A methionine sits midway along a strand of the target, a PRC-barrel domain-containing protein from Methanobacterium, in a site that mixes hydrophobic side chains with lysines.

Target sequence: MKVSEFLGKKVLDKNALELGKVSEMDIEPKKGLMESVIISTGEIAIRKNDLVVTSKDIAEVGDYVLLSIDKQTILDRIQEPEEEEPSKKRINLKKSE

Starting nanobody: QVQLQESGGGLVQPGGSLRLSCAASGRTSSNNDDSWFRQAPGKEREFVAVAFSIINMNFYADSVQGRFTVSRDDAKNTVYLQMNSLKPEDTAVYYCAISEPTSPRYTYDYWGQGTQVTVSS

This is the structural model for those sequences.
Amino acid sequence: MKVSEFLGKKVLDKNALELGKVSEMDIEPKKGLMESVIISTGEIAIRKNDLVVTSKDIAEVGDYVLLSIDKQTILDRIQEPEEEEPSKKRINLKKSE
Amino acid sequence: QVQLQESGGGLVQPGGSLRLSCAASGRTSSNNDDSWFRQAPGKEREFVAVAFSIINMNFYADSVQGRFTVSRDDAKNTVYLQMNSLKPEDTAVYYCAISEPTSPRYTYDYWGQGTQVTVSS
């Protein structure tokens, strides 16, 4: 799958709740780790409402991205500072509109 | 519990090719992140390539981009690294590593023992 095919896909949580669309991917190239997949909820004025998941939270990718977790689990993570300090060199893959 | 075994290393002339294999057993999911790393004597281990299976996308270190290709054969539980246009600086022990969906974020929990690749005239 090309990056352009993945960006913009609609995202559903494990209960088929529509969360938004894939807007960005952050990959740490020196470690080969996918640090985050950013889900835009469509609220342009409030970027803090974007949802963050990792490849470990994705159950299936087809016409939609189906997550293995519910929205509340994602929201609980945003309220907890669990991120390690990011690498100085990161590949940010996003879809411009 | 995942166990990994690399094979396919050896001695090759500059410009040559090798295909490394990483046989995996005990996987709990097909949605792993499968990676290759390498370590030359006296140097830190460095990233080579990764296959993010759930999104079906591959990424490479700049030093190997266009020369190396990572791939998977899910039926055989095997990850491959095709190495073309080999150079002396590619000489290293090559390791495969897997991050499962249940692994802690930002980690590769399972590592092979490594296979030696030597590129020498």

That methionine is target M34, contacted at the outset by the binder's CDR2. Numbering runs sequentially along each chain, not by an antibody scheme. All structures and binding outcomes here are computed, and none is measured. Each design edits the current lead, initially the starting nanobody.

Q: Is S103T predicted to strengthen or weaken the complex?

A: Weaken it. Binder S103, in CDR3, only grazes target K56, yet with threonine the binder cannot be placed reliably. That faint contact does not explain the loss.

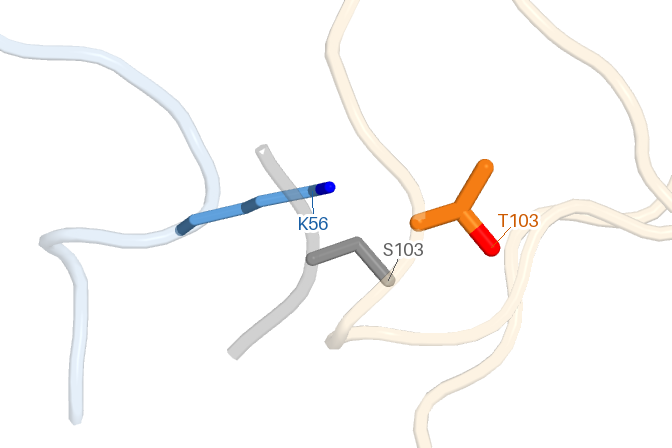
S103T beside target K56, with the old side chain gray, the new one orange and the target blue. Throughout, dashed lines are the polar contacts of just the one model drawn; the description keeps to bonds found in a majority of the models.

Q: Is predicted binding preserved with I55L, F59L, S103Y and Y106N?

A: No, it's reduced. In the lead, binder I55 rests against target F6 and M34, F59 against target I27 and L93, and Y106 against target E35. The variant's pose is uncertain, and no single edit can be blamed.

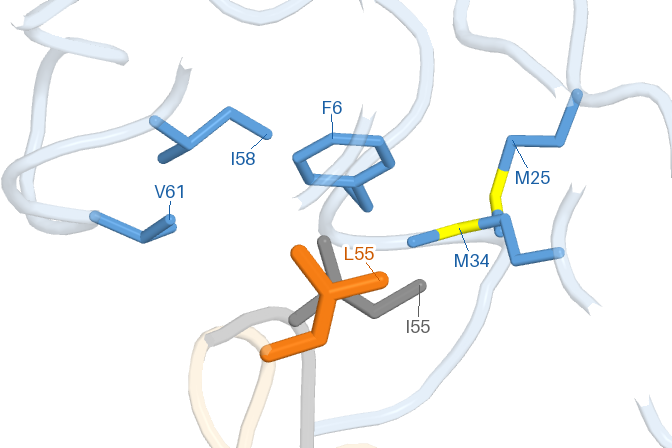
I55L among target F6, M25, M34, I58 and V61.

Q: True or false: E100K with S103R is expected to outperform the current lead.

A: False, it is expected to underperform. Binder E100 hydrogen-bonds through its backbone to target K56, with S103 nearby. Positive charges might repel that lysine, but there is no dependable pose to check.

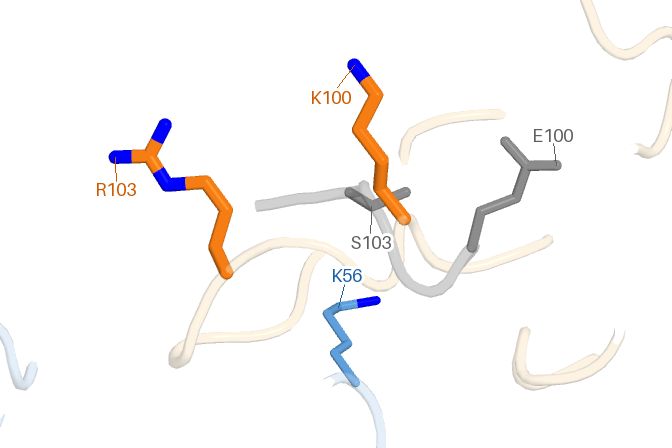
E100K and S103R near target K56, overlaid on the earlier pose.

Q: Do I55L, N58T, P101Y and R105K strengthen or weaken the modelled complex?

A: Neither, so the lead stays. Binder L55 still meets target F6 and M34. Binder Y101 now lies against target K56 and S103 bonds to it, but S99 loses its bond there and Y106 leaves target E35. Gains and losses may cancel.

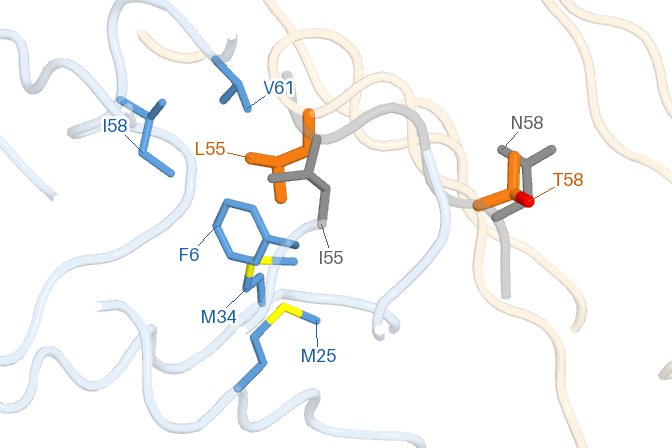
I55L and N58T, with target F6, M34 and neighbors.

Q: Is predicted binding preserved with F52W and E100L?

A: Preserved and improved, making this the current lead. Binder F52 contacts target I27, L33 and M34. W52 trades L33 for M25 and G32, and hydrogen-bonds to the G32 backbone, which a phenylalanine ring cannot do. Binder L100 keeps the backbone bond to target K56. Tryptophan plausibly helps, though the edits are not separated.

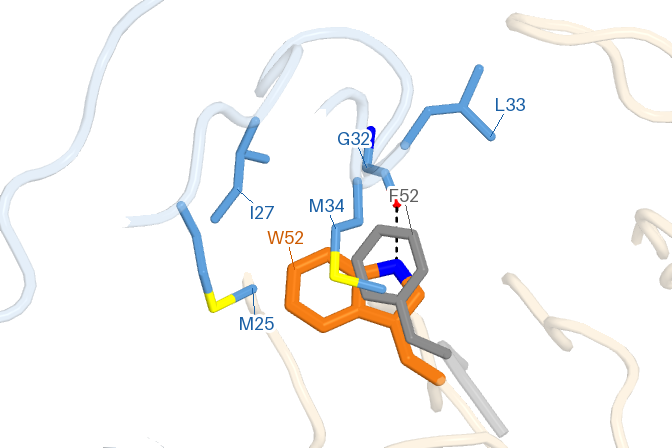
F52W with target M25, I27, G32, L33 and M34.

Q: True or false: W52Y, I54M, S103K and Y106N together would beat the current lead in predicted binding.

A: False, they would fall far short. The edits remove the binder tryptophan bonded to target G32 and the isoleucine against target I58. No trustworthy pose emerges, so the new contacts are unknown.

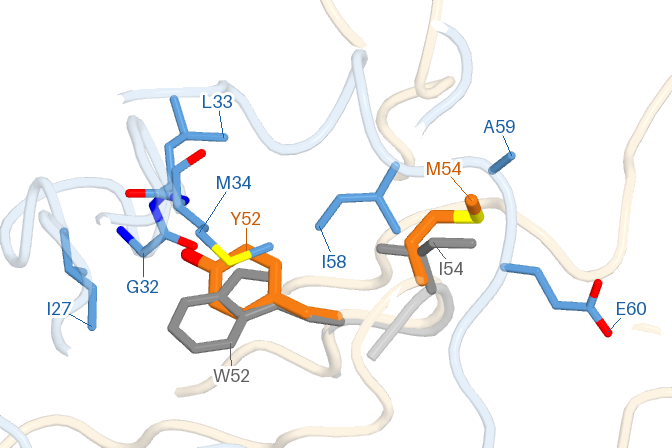
W52Y and I54M on the earlier pose, near target G32, M34 and I58.

Q: Does W52S alone strengthen or weaken the computed complex?

A: It weakens it greatly, leaving no settled pose. Serine is probably too small to cover target M25, I27, G32 and M34 as the indole ring does.

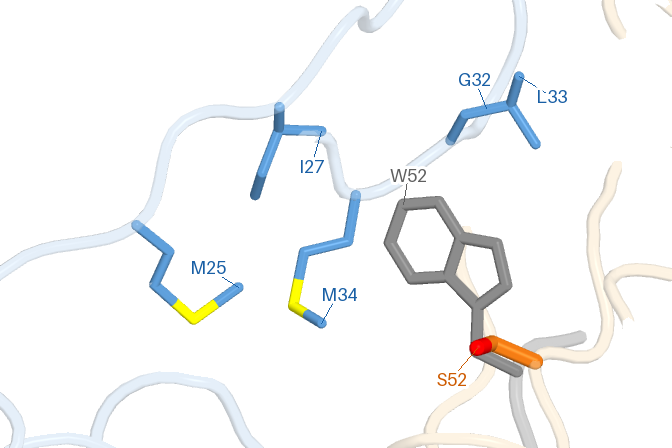
W52S facing target M25, I27, G32, L33 and M34.

Q: Is binding expected to be preserved with Y106N alone?

A: Preserved and improved, and the edit is kept. Binder Y106 leans on target E35 and E85, whereas N106 contacts target L33 and hydrogen-bonds to the M34 backbone. A short amide seems to suit this strand, so the earlier losses involving Y106N probably reflect its companions.

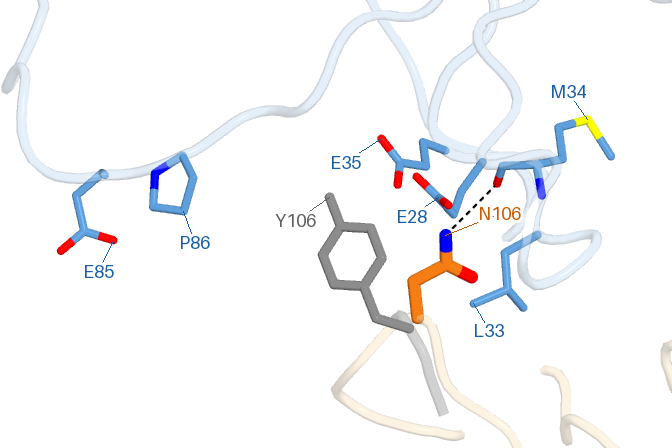
Y106N with target L33, M34, E35 and E85.

Q: True or false: I55R with S103R is predicted to outperform the current lead.

A: False, it is predicted to do far worse. Binder I55 nestles against target F6, M25 and M34, where burying a charge is likely costly, and S103 bonds through its backbone to target K56. With no reliable placement, either arginine could be responsible.

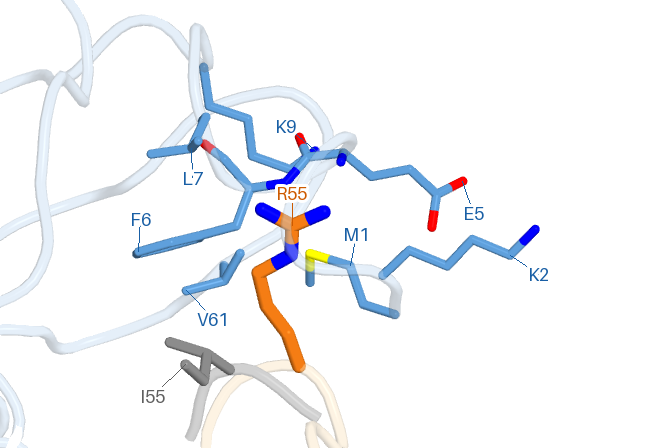
I55R on the earlier pose, near target M1, E5, F6 and V61.

Q: Do W52M and I54V strengthen or weaken the predicted complex?

A: They weaken it sharply, and the pose becomes uncertain. Methionine lacks the flat ring and the hydrogen-bond donor that tryptophan offers target G32, while valine has less reach toward target I58. Staying hydrophobic is apparently not enough.

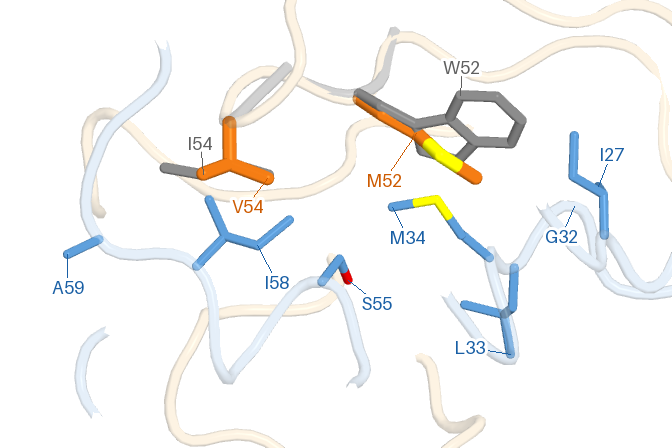
W52M and I54V with target I27, G32, M34 and I58.

Q: Is modelled binding preserved with I55T and F59M?

A: No, it's reduced. The smaller, polar binder T55 keeps target F6 but loses M25 and M34. Binder M59 holds target I27 and swaps P29 for G32, while binder Y108 loses its bond to G32. Thinner hydrophobic packing may contribute.

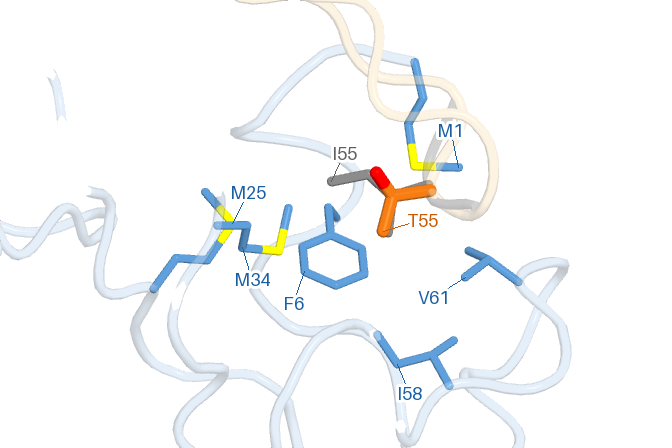
I55T beside target F6, M25 and M34.

Q: True or false: I54T with I55A is expected to bind better than the current lead.

A: False, it is expected to bind less well. Binder T54 still contacts target I58, but A55 only brushes target F6 and M34 and loses M25. Alanine probably underfills the patch, though its effect is not isolated.

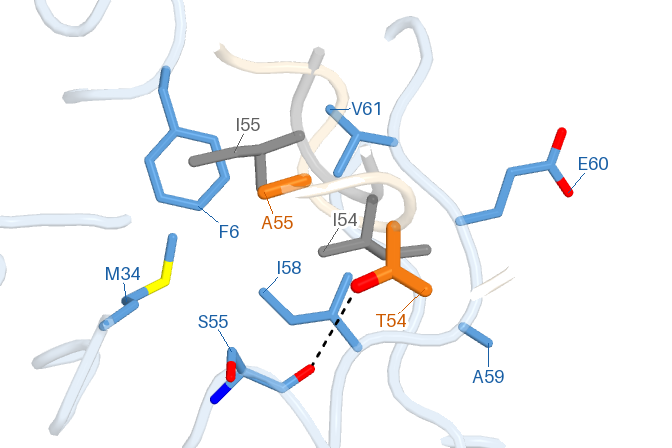
I54T and I55A with target F6, M34 and I58.

Q: Do I55L, S99V, P101Y and R105K strengthen or weaken the computed complex?

A: They strengthen it, and all are carried forward. Binder L55 retains target F6 and M34. At target K56, binder Y101 replaces proline's backbone bond with packing, K105 adds a backbone bond and V99 makes glancing contact. A similar set tied earlier, so S99V, the absence of N58T or the changed lead may matter.

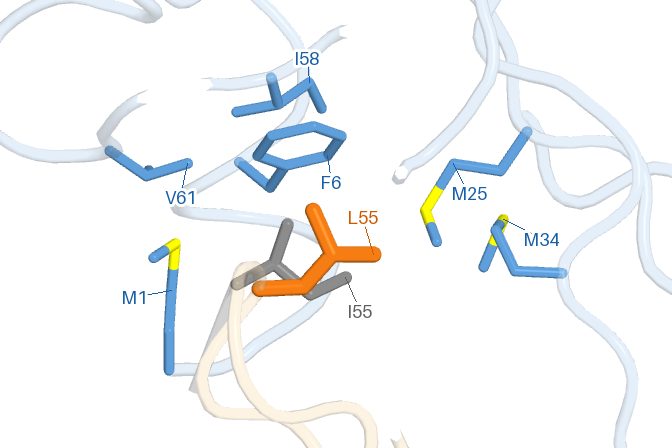
I55L with target M1, F6, M25 and M34.

Q: Is predicted binding preserved with I54P and K105R?

A: No, it's reduced. Binder R105 keeps the backbone bond to target K56, while P54 holds target I58 but loses S55. Proline may also constrain CDR2 unfavorably, although neither edit is tested alone.

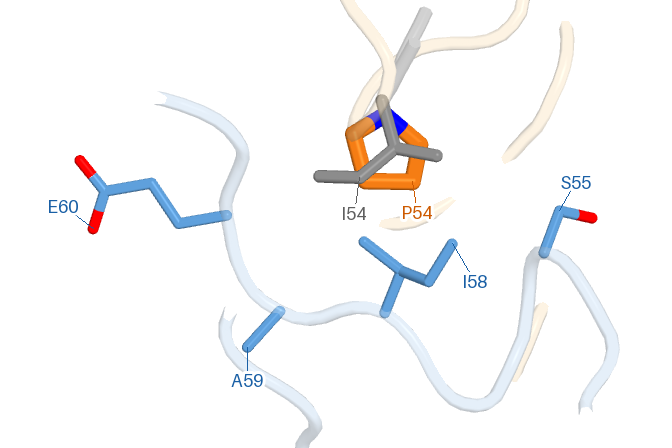
I54P beside target S55, I58, A59 and E60.

Q: True or false: N32D with N58T would outperform the current lead in predicted binding.

A: True, and it becomes the lead. Neither binder position contacts the target steadily, before or after. Elsewhere, binder Y101 and Y108 gain hydrogen bonds to the backbones of target I58 and G32, respectively, suggesting an indirect effect.

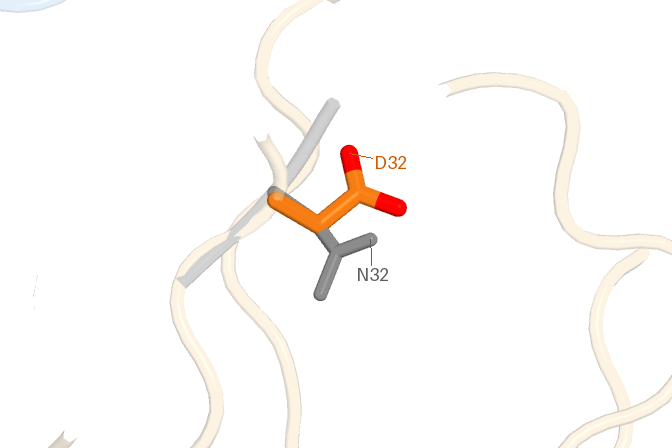
N32D, with no target residue near enough to draw.

Q: Do W52N, I54F, M57E and P104W strengthen or weaken the modelled complex?

A: They weaken it greatly, with no credible pose. The binder loses its ring against target I27, G32 and M34, and puts a charge where M57 meets target M1, V3, F6 and M25. Both changes look costly, but the blame cannot be apportioned.

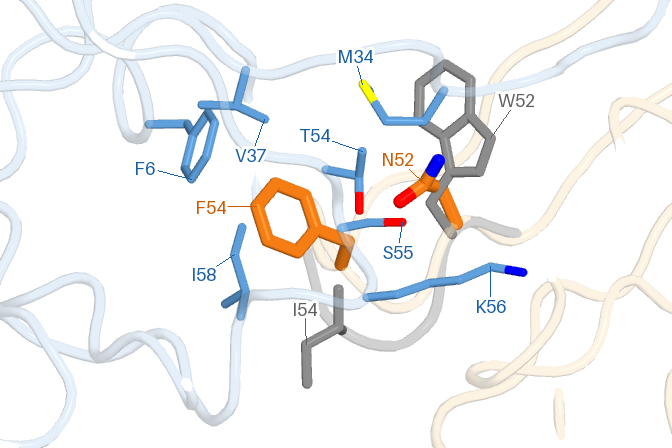
W52N and I54F on the earlier pose, near target F6, M34, S55 and I58.

Q: Is computed binding preserved with N56S and P104A?

A: Yes, essentially, and the lead stays. Binder position 56 bonds to target M1 backbone to backbone, which serine does too. Binder position 104 merely skims target K56 as either proline or alanine.

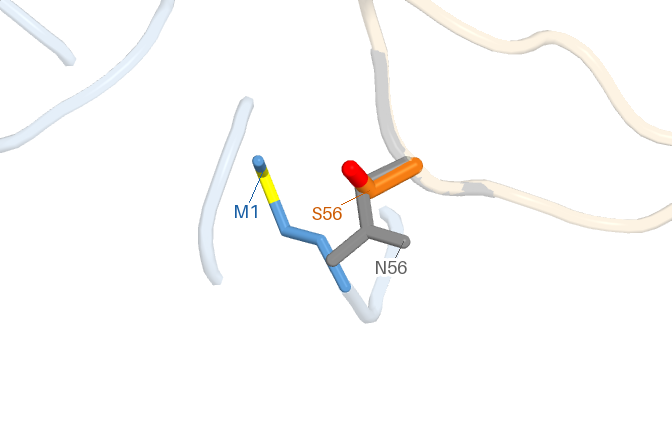
N56S beside target M1.

Q: True or false: D34M, N56G, L100K and T102S are together predicted to outperform the current lead.

A: False, they are predicted to tie and are not kept. Binder G56 and K100 retain backbone bonds to target M1 and K56, respectively, while binder positions 34 and 102 still lack steady contacts. Lysine at 100 is tolerated here, so its charge alone may not explain the earlier loss with E100K and S103R.

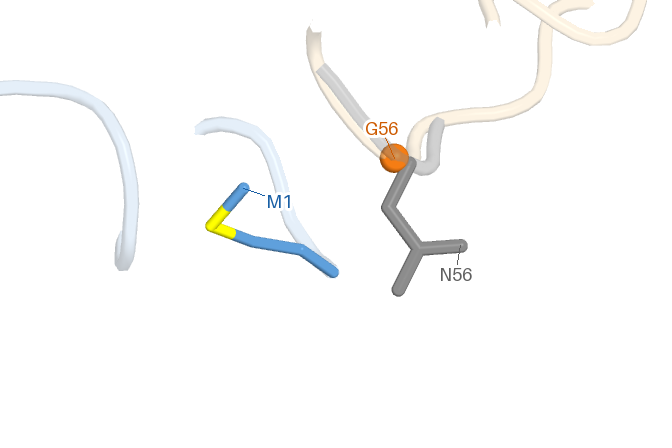
N56G beside target M1.

The best design overall carries N32D, F52W, I55L, N58T, S99V, E100L, P101Y, R105K and Y106N, and is predicted to bind far better than the start.

Final sequence: QVQLQESGGGLVQPGGSLRLSCAASGRTSSNDDDSWFRQAPGKEREFVAVAWSILNMTFYADSVQGRFTVSRDDAKNTVYLQMNSLKPEDTAVYYCAIVLYTSPKNTYDYWGQGTQVTVSS

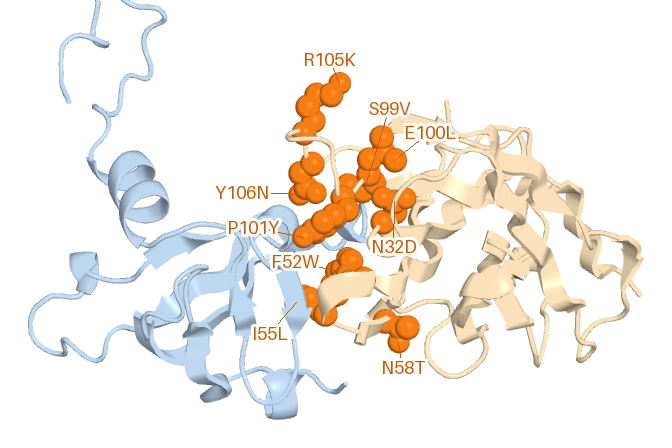
The final complex, with the target pale blue, the binder pale orange and side chains that differ from the start as orange spheres.

The predictions favor a hydrophobic CDR2 over target F6, I27, M34 and I58. Binder position 52 does best with tryptophan, which combines broad packing with a bond to the target G32 backbone. Around it, the favored design has isoleucine at 54, leucine at 55 (isoleucine also serves), methionine at 57 and phenylalanine at 59, while framework F37 and F47 rest on target K31.

In CDR3, the predictions favor asparagine at 106, bonding to target M34 and E35, tyrosines at 101 and 108 that reach the target backbone, and a loop whose own backbone engages target K56. Binder positions 56 and 100, which bond through the main chain, accept varied side chains. The predictions argue directly against serine at 52 and threonine at 103. On the evidence of combined edits, they also discourage other replacements of binder W52, I54 or S103, and small, polar or charged residues at 55.